# Nanobody substitutions against a Synechococcus HTH crp-type domain-containing protein

The target is an HTH crp-type domain-containing protein from unclassified Synechococcus, possibly a single domain of it.

Target sequence: MSIQVIDGFIRLSAHHGDQIPETTLALMSPMEGGGFLHPKTCNLQLEALSETTLTIQYGQELISQQDDFLTEWLMALHVVRHPVKAEERLFNLLKLLVYRLGRRTREGCTLSFLLSHSRLAEIIGTTRSTVSRSMGKLRENGFISIEESKGLLTIKD

Starting nanobody, numbered sequentially along the chain: EVQLVESGGGLVQPGGSLRLSCAASGRSLSGDVMAWFRQAPGQEREFVAGINPRGTARLYADSVRGRFTNSRDNSKNTLYLQMNSLRAEDTAVYYCAAVRARGSIFVVGEGAYDYWGQGTLVTVSS

This is the structural model for those sequences.
């Protein structure tokens, strides 16, 4: 199975029915995507994070080391979840997102979409309230800035 | 009870165009993920195009990208598929499918869809 984003951003997740919470596997942009083995044990779900157009290809194994984006995302998210402190996990996740999906600006690296605090909490394994407090600290200390009306998050150098 | 009824299929020459419609009834599907699937003779049913409830994410099989455009009109409870530059390999029965979305998320794969139409035949031949 192969997924290519033409425009916008999507979140790829695994769903195991109602008993197991949805788990984020990757975030994708026009710069990232490709082939992967469809997991036999879960349904895959896609969520639009912006206005989005994408393509899906079936019936062909499209696995190569250059196109193994899902393995790279799973490894990166695993590393992000390693620190004991939730604030550190959160900042590491935000850095990963701007590195993979953002663009360089004069103020730093800028992400063109916002994830909810509940979604950030799911990804780093904590609570929404913990994410809210940690986002506040990162903002107050000048590590990030958020332009909510434009949906922009910037990590300052 | 949700019912999906496809229309707009027919015979068309290669390079031609068709527009399929899927009229939904029973309840509003404005909160549903909707999709088009197709099944050629002797083949497995395959995904063609999908659309989230708001119409802000549109999915296409790679074989139809740039030629097919899906859209929805939630005020009419209807899904559309505009098919341009048709080829012989597009010959199939086309099915409309729906499932209630959880947020703006939709599921890839026919097993995730709860509601199906009866299909409309598209034949592309000279």
């Amino acid at each position: 199975m192969s997924i290519q984003v033409i425009d916008g951003f999507i979140r790829l997740s695994a769903h195991h029915g109602d008993q197991i919470p949805e788990t984020t596997l990757a975030l994708m942009s026009p710069m990232e995507g490709g082939g992967f083995l469809h997991p036999k044990t879960c349904n895959l779900q896609l969520e639009a994070l912006s206005e989005t157009t994408l393509t899906i290809q079936y019936g062909q194994e499209l696995i190569s080391q250059q196109d193994d984006f899902l393995t790279e995302w799973l490894m990166a998210l695993h590393v992000v979840r390693h620190p004991v402190k939730a604030e550190e996990r959160l900042f590491n996740l935000l850095k990963l997102l701007v590195y993979r999906l953002g663009r360089r600006t004069r103020e730093g690296c800028t992400l063109s979409f916002l994830l909810s605090h509940s979604r950030l909490a799911e990804i780093i394994g904590t609570t929404r309230s913990t994410v809210s407090r940690s986002m506040g600290k990162l903002r107050e200390n000048g590590f990030i800035s958020i332009e909510e009306s434009k949906g922009l998050l910037t990590i300052k150098d | 009870e949700v019912q999906l009824v496809e229309s707009g299929g027919g015979l068309v020459q290669p390079g031609g165009s068709l527009r399929l419609s899927c009229a939904a009834s029973g309840r509003s599907l404005s909160g549903d993920v909707m999709a088009w699937f197709r099944q050629a003779p002797g083949q497995e049913r395959e995904f063609v195009a999908g659309i989230n409830p708001r119409g802000t994410a549109r999915l296409y099989a790679d074989s139809v990208r740039g030629r097919f455009t899906n859209s929805r009109d939630n005020s009419k409870n209807t899904l559309y598929l505009q098919m341009n530059s048709l080829r012989a390999e597009d010959t199939a029965v086309y099915y409309c499918a729906a499932v209630r979305a959880r947020g703006s998320i939709f599921v890839v794969g026919e097993g995730a869809y709860d509601y199906w139409g009866q299909g409309t035949l598209v034949t592309v031949s000279s």

All structures and effects on binding here are computed rather than measured, and each verdict reflects how a prediction model scores the interface.

## CDR3 and CDR2 along the target's strands

Q: What does A112->E, in the binder's CDR3 loop, do to the starting design?

A: Predicted affinity falls, so the start remains the current lead. A112 has no stable contact with the target, yet with the larger, charged glutamate the model cannot place the binder reliably. The contacts do not explain why.

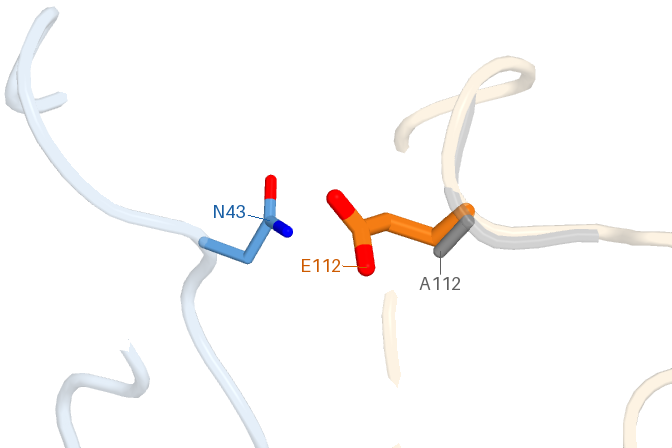
A112->E is overlaid on the earlier pose near target N43, with the old side chain gray, the new one orange and the target blue. Here and below, any dashes link polar atoms that lie close in one sampled model; the description keeps to bonds found in a majority of the models.

Q: How does L59->M in CDR2 fare?

A: It is predicted to be deleterious. Binder L59 rests against the target's hydrophobic L46, L54 and I56, and with methionine the pose becomes uncertain. Both side chains are nonpolar, so leucine's compact, branched shape may matter.

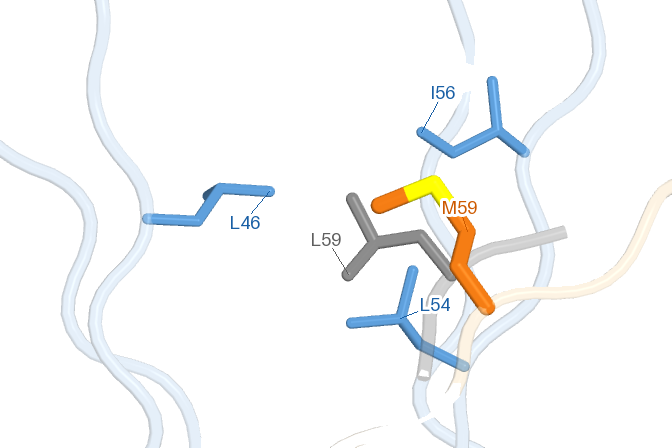
L59->M is shown with target L46, L54 and I56.

Q: And L59->Q, at the same position?

A: This is inferior by the score, and no dependable complex emerges. Glutamine would bring a polar amide to those three hydrocarbon side chains, probably giving up hydrogen bonds to water without replacing them.

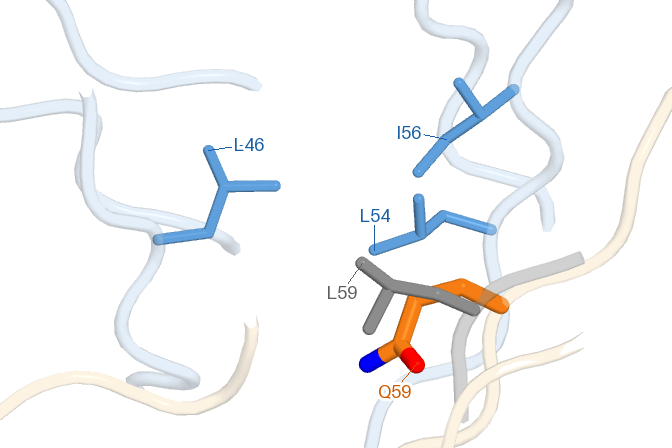
L59->Q appears beside target L46, L54 and I56.

Q: What happens with R102->K in CDR3?

A: Predicted affinity falls. Binder R102 has no persistent target partner at this stage, but lysine leaves the binding mode unresolved. Keeping the positive charge is apparently not enough, though the contacts offer no reason.

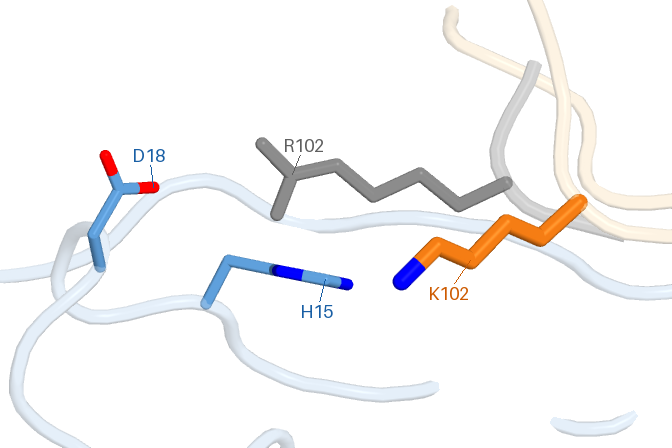
R102->K is drawn with target H15 and D18.

Q: Farther along CDR3, what is the effect of V108->A?

A: It is predicted to be damaging. Valine nestles against target L46, I56 and Y58, while the alanine variant has no reliable placement. Removing two methyl groups plausibly leaves this nonpolar surface poorly covered.

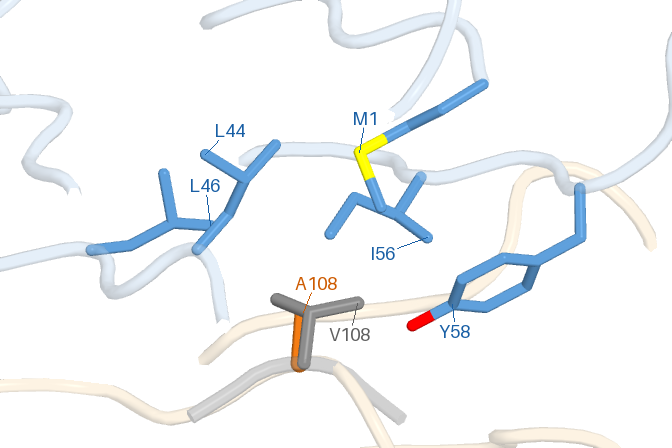
V108->A is shown among target M1, L44, L46, I56 and Y58.

Q: How does R102->Q compare with the current lead?

A: It is inferior by the score. Neutral glutamine, like lysine, yields an uncertain pose. Both trials suggest a preference for arginine, although neither removes a steady contact that would account for it.

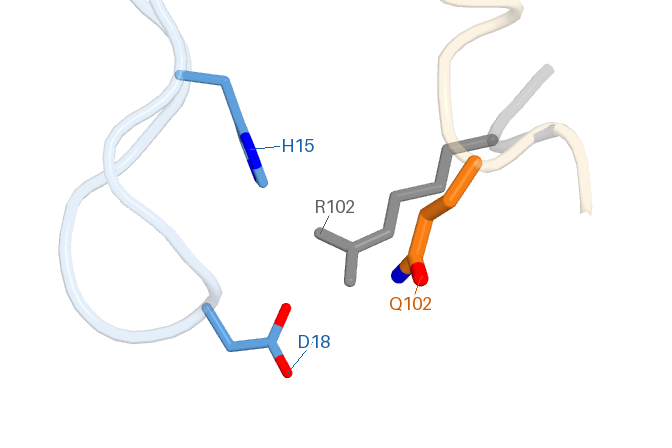
R102->Q is overlaid on the earlier pose near target H15 and D18.

Q: What follows from F106->I in CDR3?

A: Predicted affinity falls, and the starting design is still the current lead. Binder F106 lies against target L46, and their backbones share a hydrogen bond. Isoleucine gives no trustworthy pose, perhaps because its branched side chain cannot stand in for the flat ring.

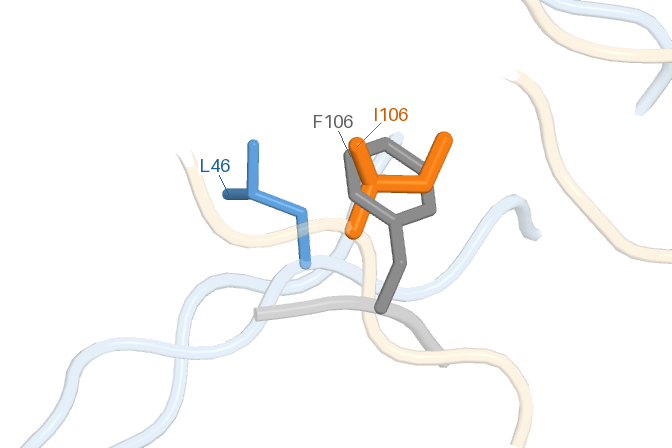
F106->I is overlaid on the earlier pose beside target L46.

## The side chains of CDR2

Q: What does A57->L do?

A: Predicted affinity rises, and this variant becomes the current lead. Alanine only grazes target A48 and T52, whereas leucine fits against I10, L46, T52 and L54. The longer nonpolar side chain probably fills hydrophobic space that alanine leaves open.

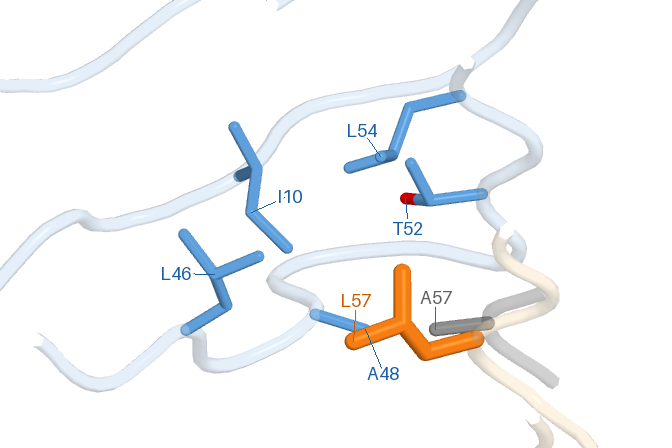
A57->L is shown with target I10, L46, A48, T52 and L54.

Q: With L57 in place, how does L59->F fare?

A: It is predicted to be strongly deleterious. In the current lead, binder L59 contacts target L54 and I56; with phenylalanine, the model settles on no clear arrangement. The ring may be too bulky. Together with methionine and glutamine, it suggests a site that selects for shape as well as hydrophobicity.

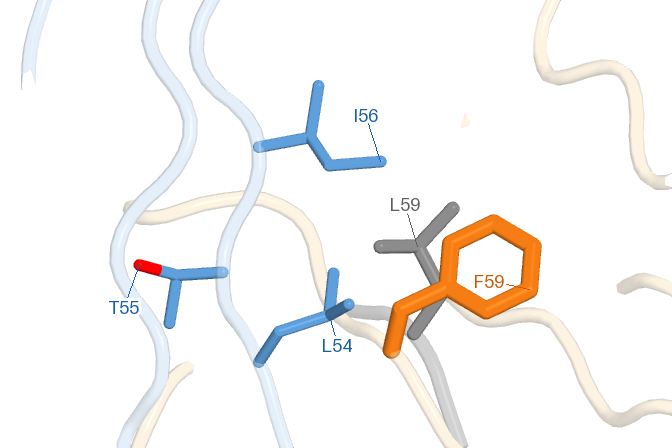
L59->F appears with target L54, T55 and I56.

Q: What about L57->Y?

A: Predicted affinity falls sharply. Leucine's fit against target I10, L46, T52 and L54 gives way to an uncertain pose. A space that accepts more than alanine may still be unable to hold a rigid ring with a polar hydroxyl.

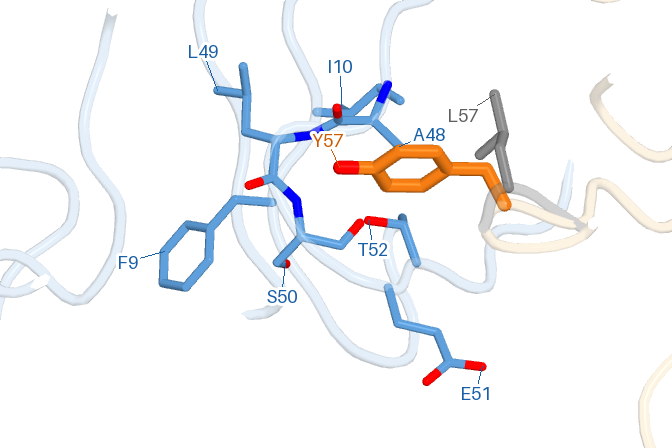
L57->Y is overlaid on the earlier pose near target residues including F9, I10, A48 and T52.

## The middle of CDR3, and CDR2 position 57

Q: What is the effect of I105->R in CDR3?

A: It is predicted to be beneficial and joins L57 in the current lead. Arginine keeps isoleucine's contact with target Q45 and adds a salt bridge to target E22. It also approaches the target's positive R11 and R119, and binder D62 loses its backbone hydrogen bond to target I56. The new charge pair presumably outweighs these costs.

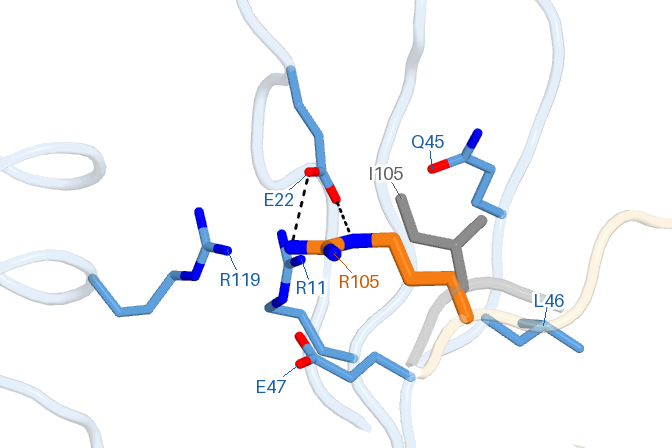
I105->R is shown with target R11, E22, Q45, L46, E47 and R119.

Q: Next door, how does S104->Y turn out?

A: It is far inferior by the score. Serine hydrogen-bonds to target E47, while tyrosine merely leans on it. Binder R105 also loses its salt bridge to target E22, along with its proximity to R11 and R119. The large ring seems to shift the loop, sacrificing two polar interactions for too little relief from repulsion.

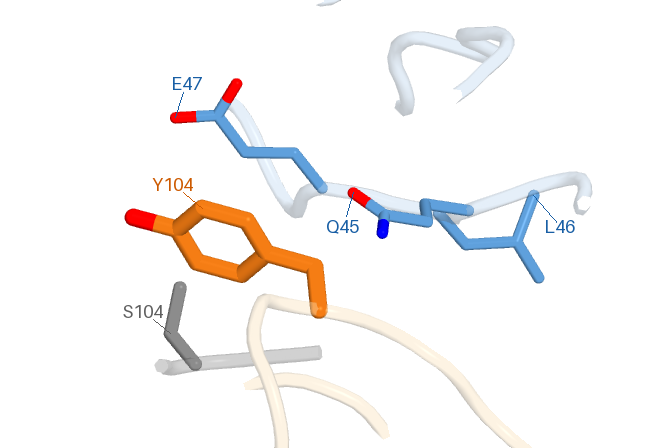
S104->Y is shown with target Q45, L46 and E47, with the earlier binder overlaid on the new pose.

Q: Back in CDR2, what does L57->R do?

A: It is predicted to be severely damaging, and the binder can no longer be positioned with confidence. Arginine would carry a charge into leucine's place among target I10, L46 and L54, where burying it is likely to be costly.

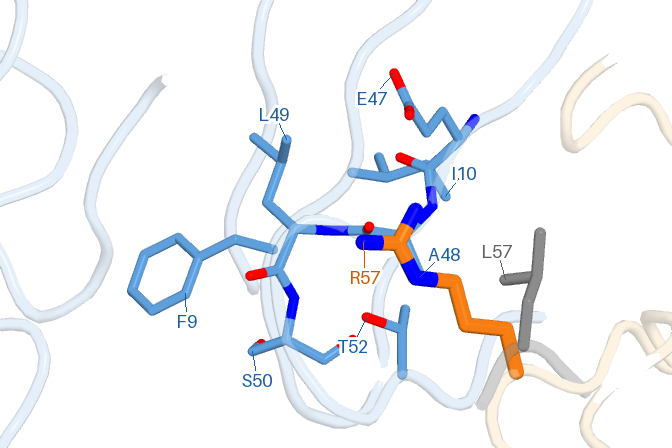
L57->R is overlaid on the earlier pose near target residues including I10, E47, A48 and T52.

Q: How does F106->L in CDR3 compare?

A: Predicted affinity falls steeply. In the current lead, F106 makes a backbone hydrogen bond with target L46. Leucine hardly reaches that residue, and the bond between binder S104 and target E47 also disappears. A side chain can thus affect backbone pairing, possibly by holding the loop in position.

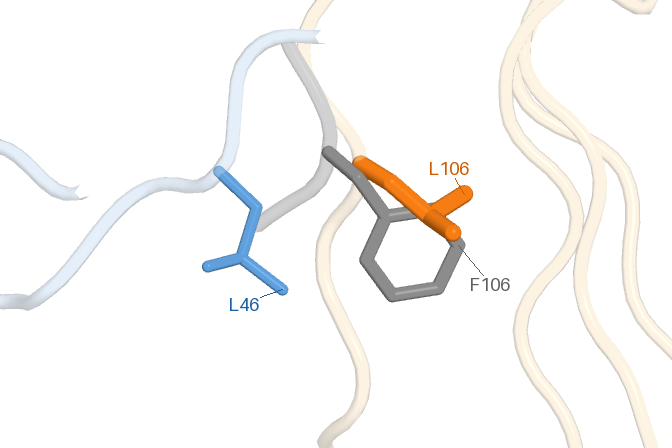
F106->L is drawn beside target L46.

Q: And F106->R?

A: This is predicted to be highly deleterious. The backbone pairing with target L46 is replaced by an unresolved complex. Since isoleucine and leucine also fall short, the missing aromatic ring is a likelier common cause than charge.

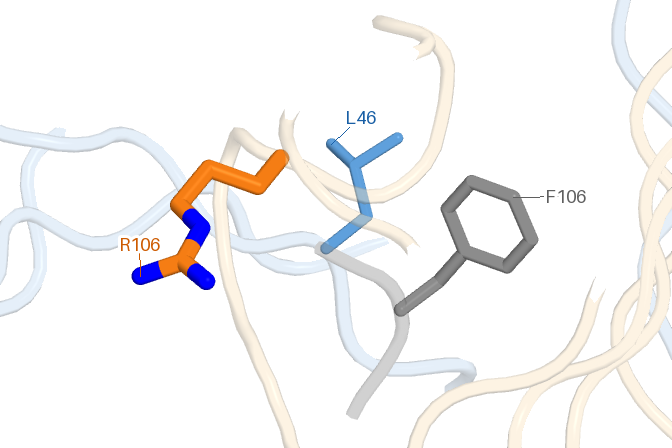
F106->R is overlaid on the earlier pose beside target L46.

Q: What happens with G109->D in CDR3?

A: Predicted affinity rises sharply, making this the current lead. Glycine just brushes target Y58, and aspartate has no lasting target contact. The changes lie elsewhere: binder R102 now meets target H15, binder R105 gains a salt bridge to target E47, and binder V108 reaches target Q45, while binder S104 loses its bond to E47. Replacing flexible glycine may favor a loop shape that presents these neighbors better.

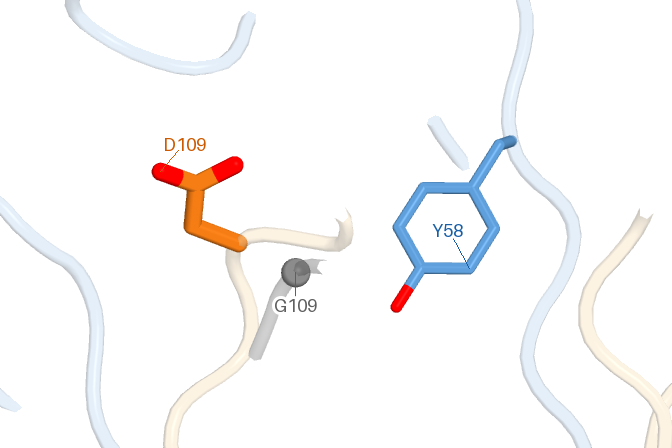
G109->D is shown with target Y58.

## The whole interface

The best design overall carries A57->L + I105->R + G109->D. It is far superior to the start by the score, and its interface is predicted with confidence.

Final sequence: EVQLVESGGGLVQPGGSLRLSCAASGRSLSGDVMAWFRQAPGQEREFVAGINPRGTLRLYADSVRGRFTNSRDNSKNTLYLQMNSLRAEDTAVYYCAAVRARGSRFVVDEGAYDYWGQGTLVTVSS

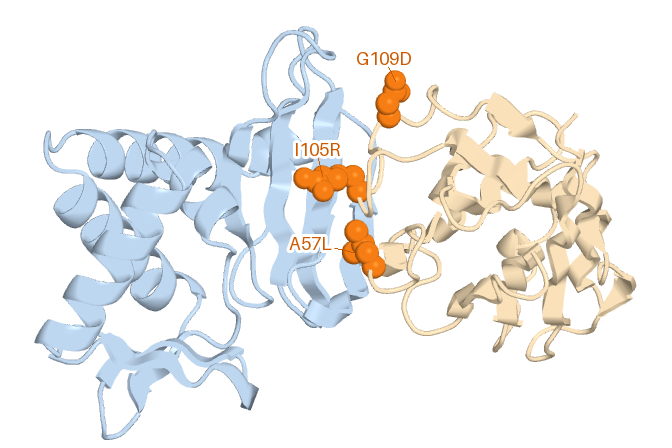
The final complex shows the target in pale blue, the binder in pale orange and the side chains that differ from the start as orange spheres.

The predictions favor a binder that pairs its backbone with the target's strands. Binder T56, R58 and Y60 hydrogen-bond along target T52, L54 and I56, while binder F106 and V108 pair with target L46 and L44. Framework residues F47 and R65 add packing, though no trial tests them.

Around that pairing, the predictions favor closely fitted nonpolar side chains: leucine at binder positions 57 and 59, phenylalanine at 106 and valine at 108. Arginine suits position 105, facing target E22 and E47, and position 102, which in the final model hydrogen-bonds to target H15 and forms a salt bridge with D18. Aspartate is preferred to glycine at binder position 109, apparently through its effect on the loop.

On the binder, the predictions argue against tyrosine or arginine at 57, a bulky ring at 104, shrinking 108 and glutamate at 112. They also disfavor every replacement tried at 59, 102 and 106, even those that look conservative.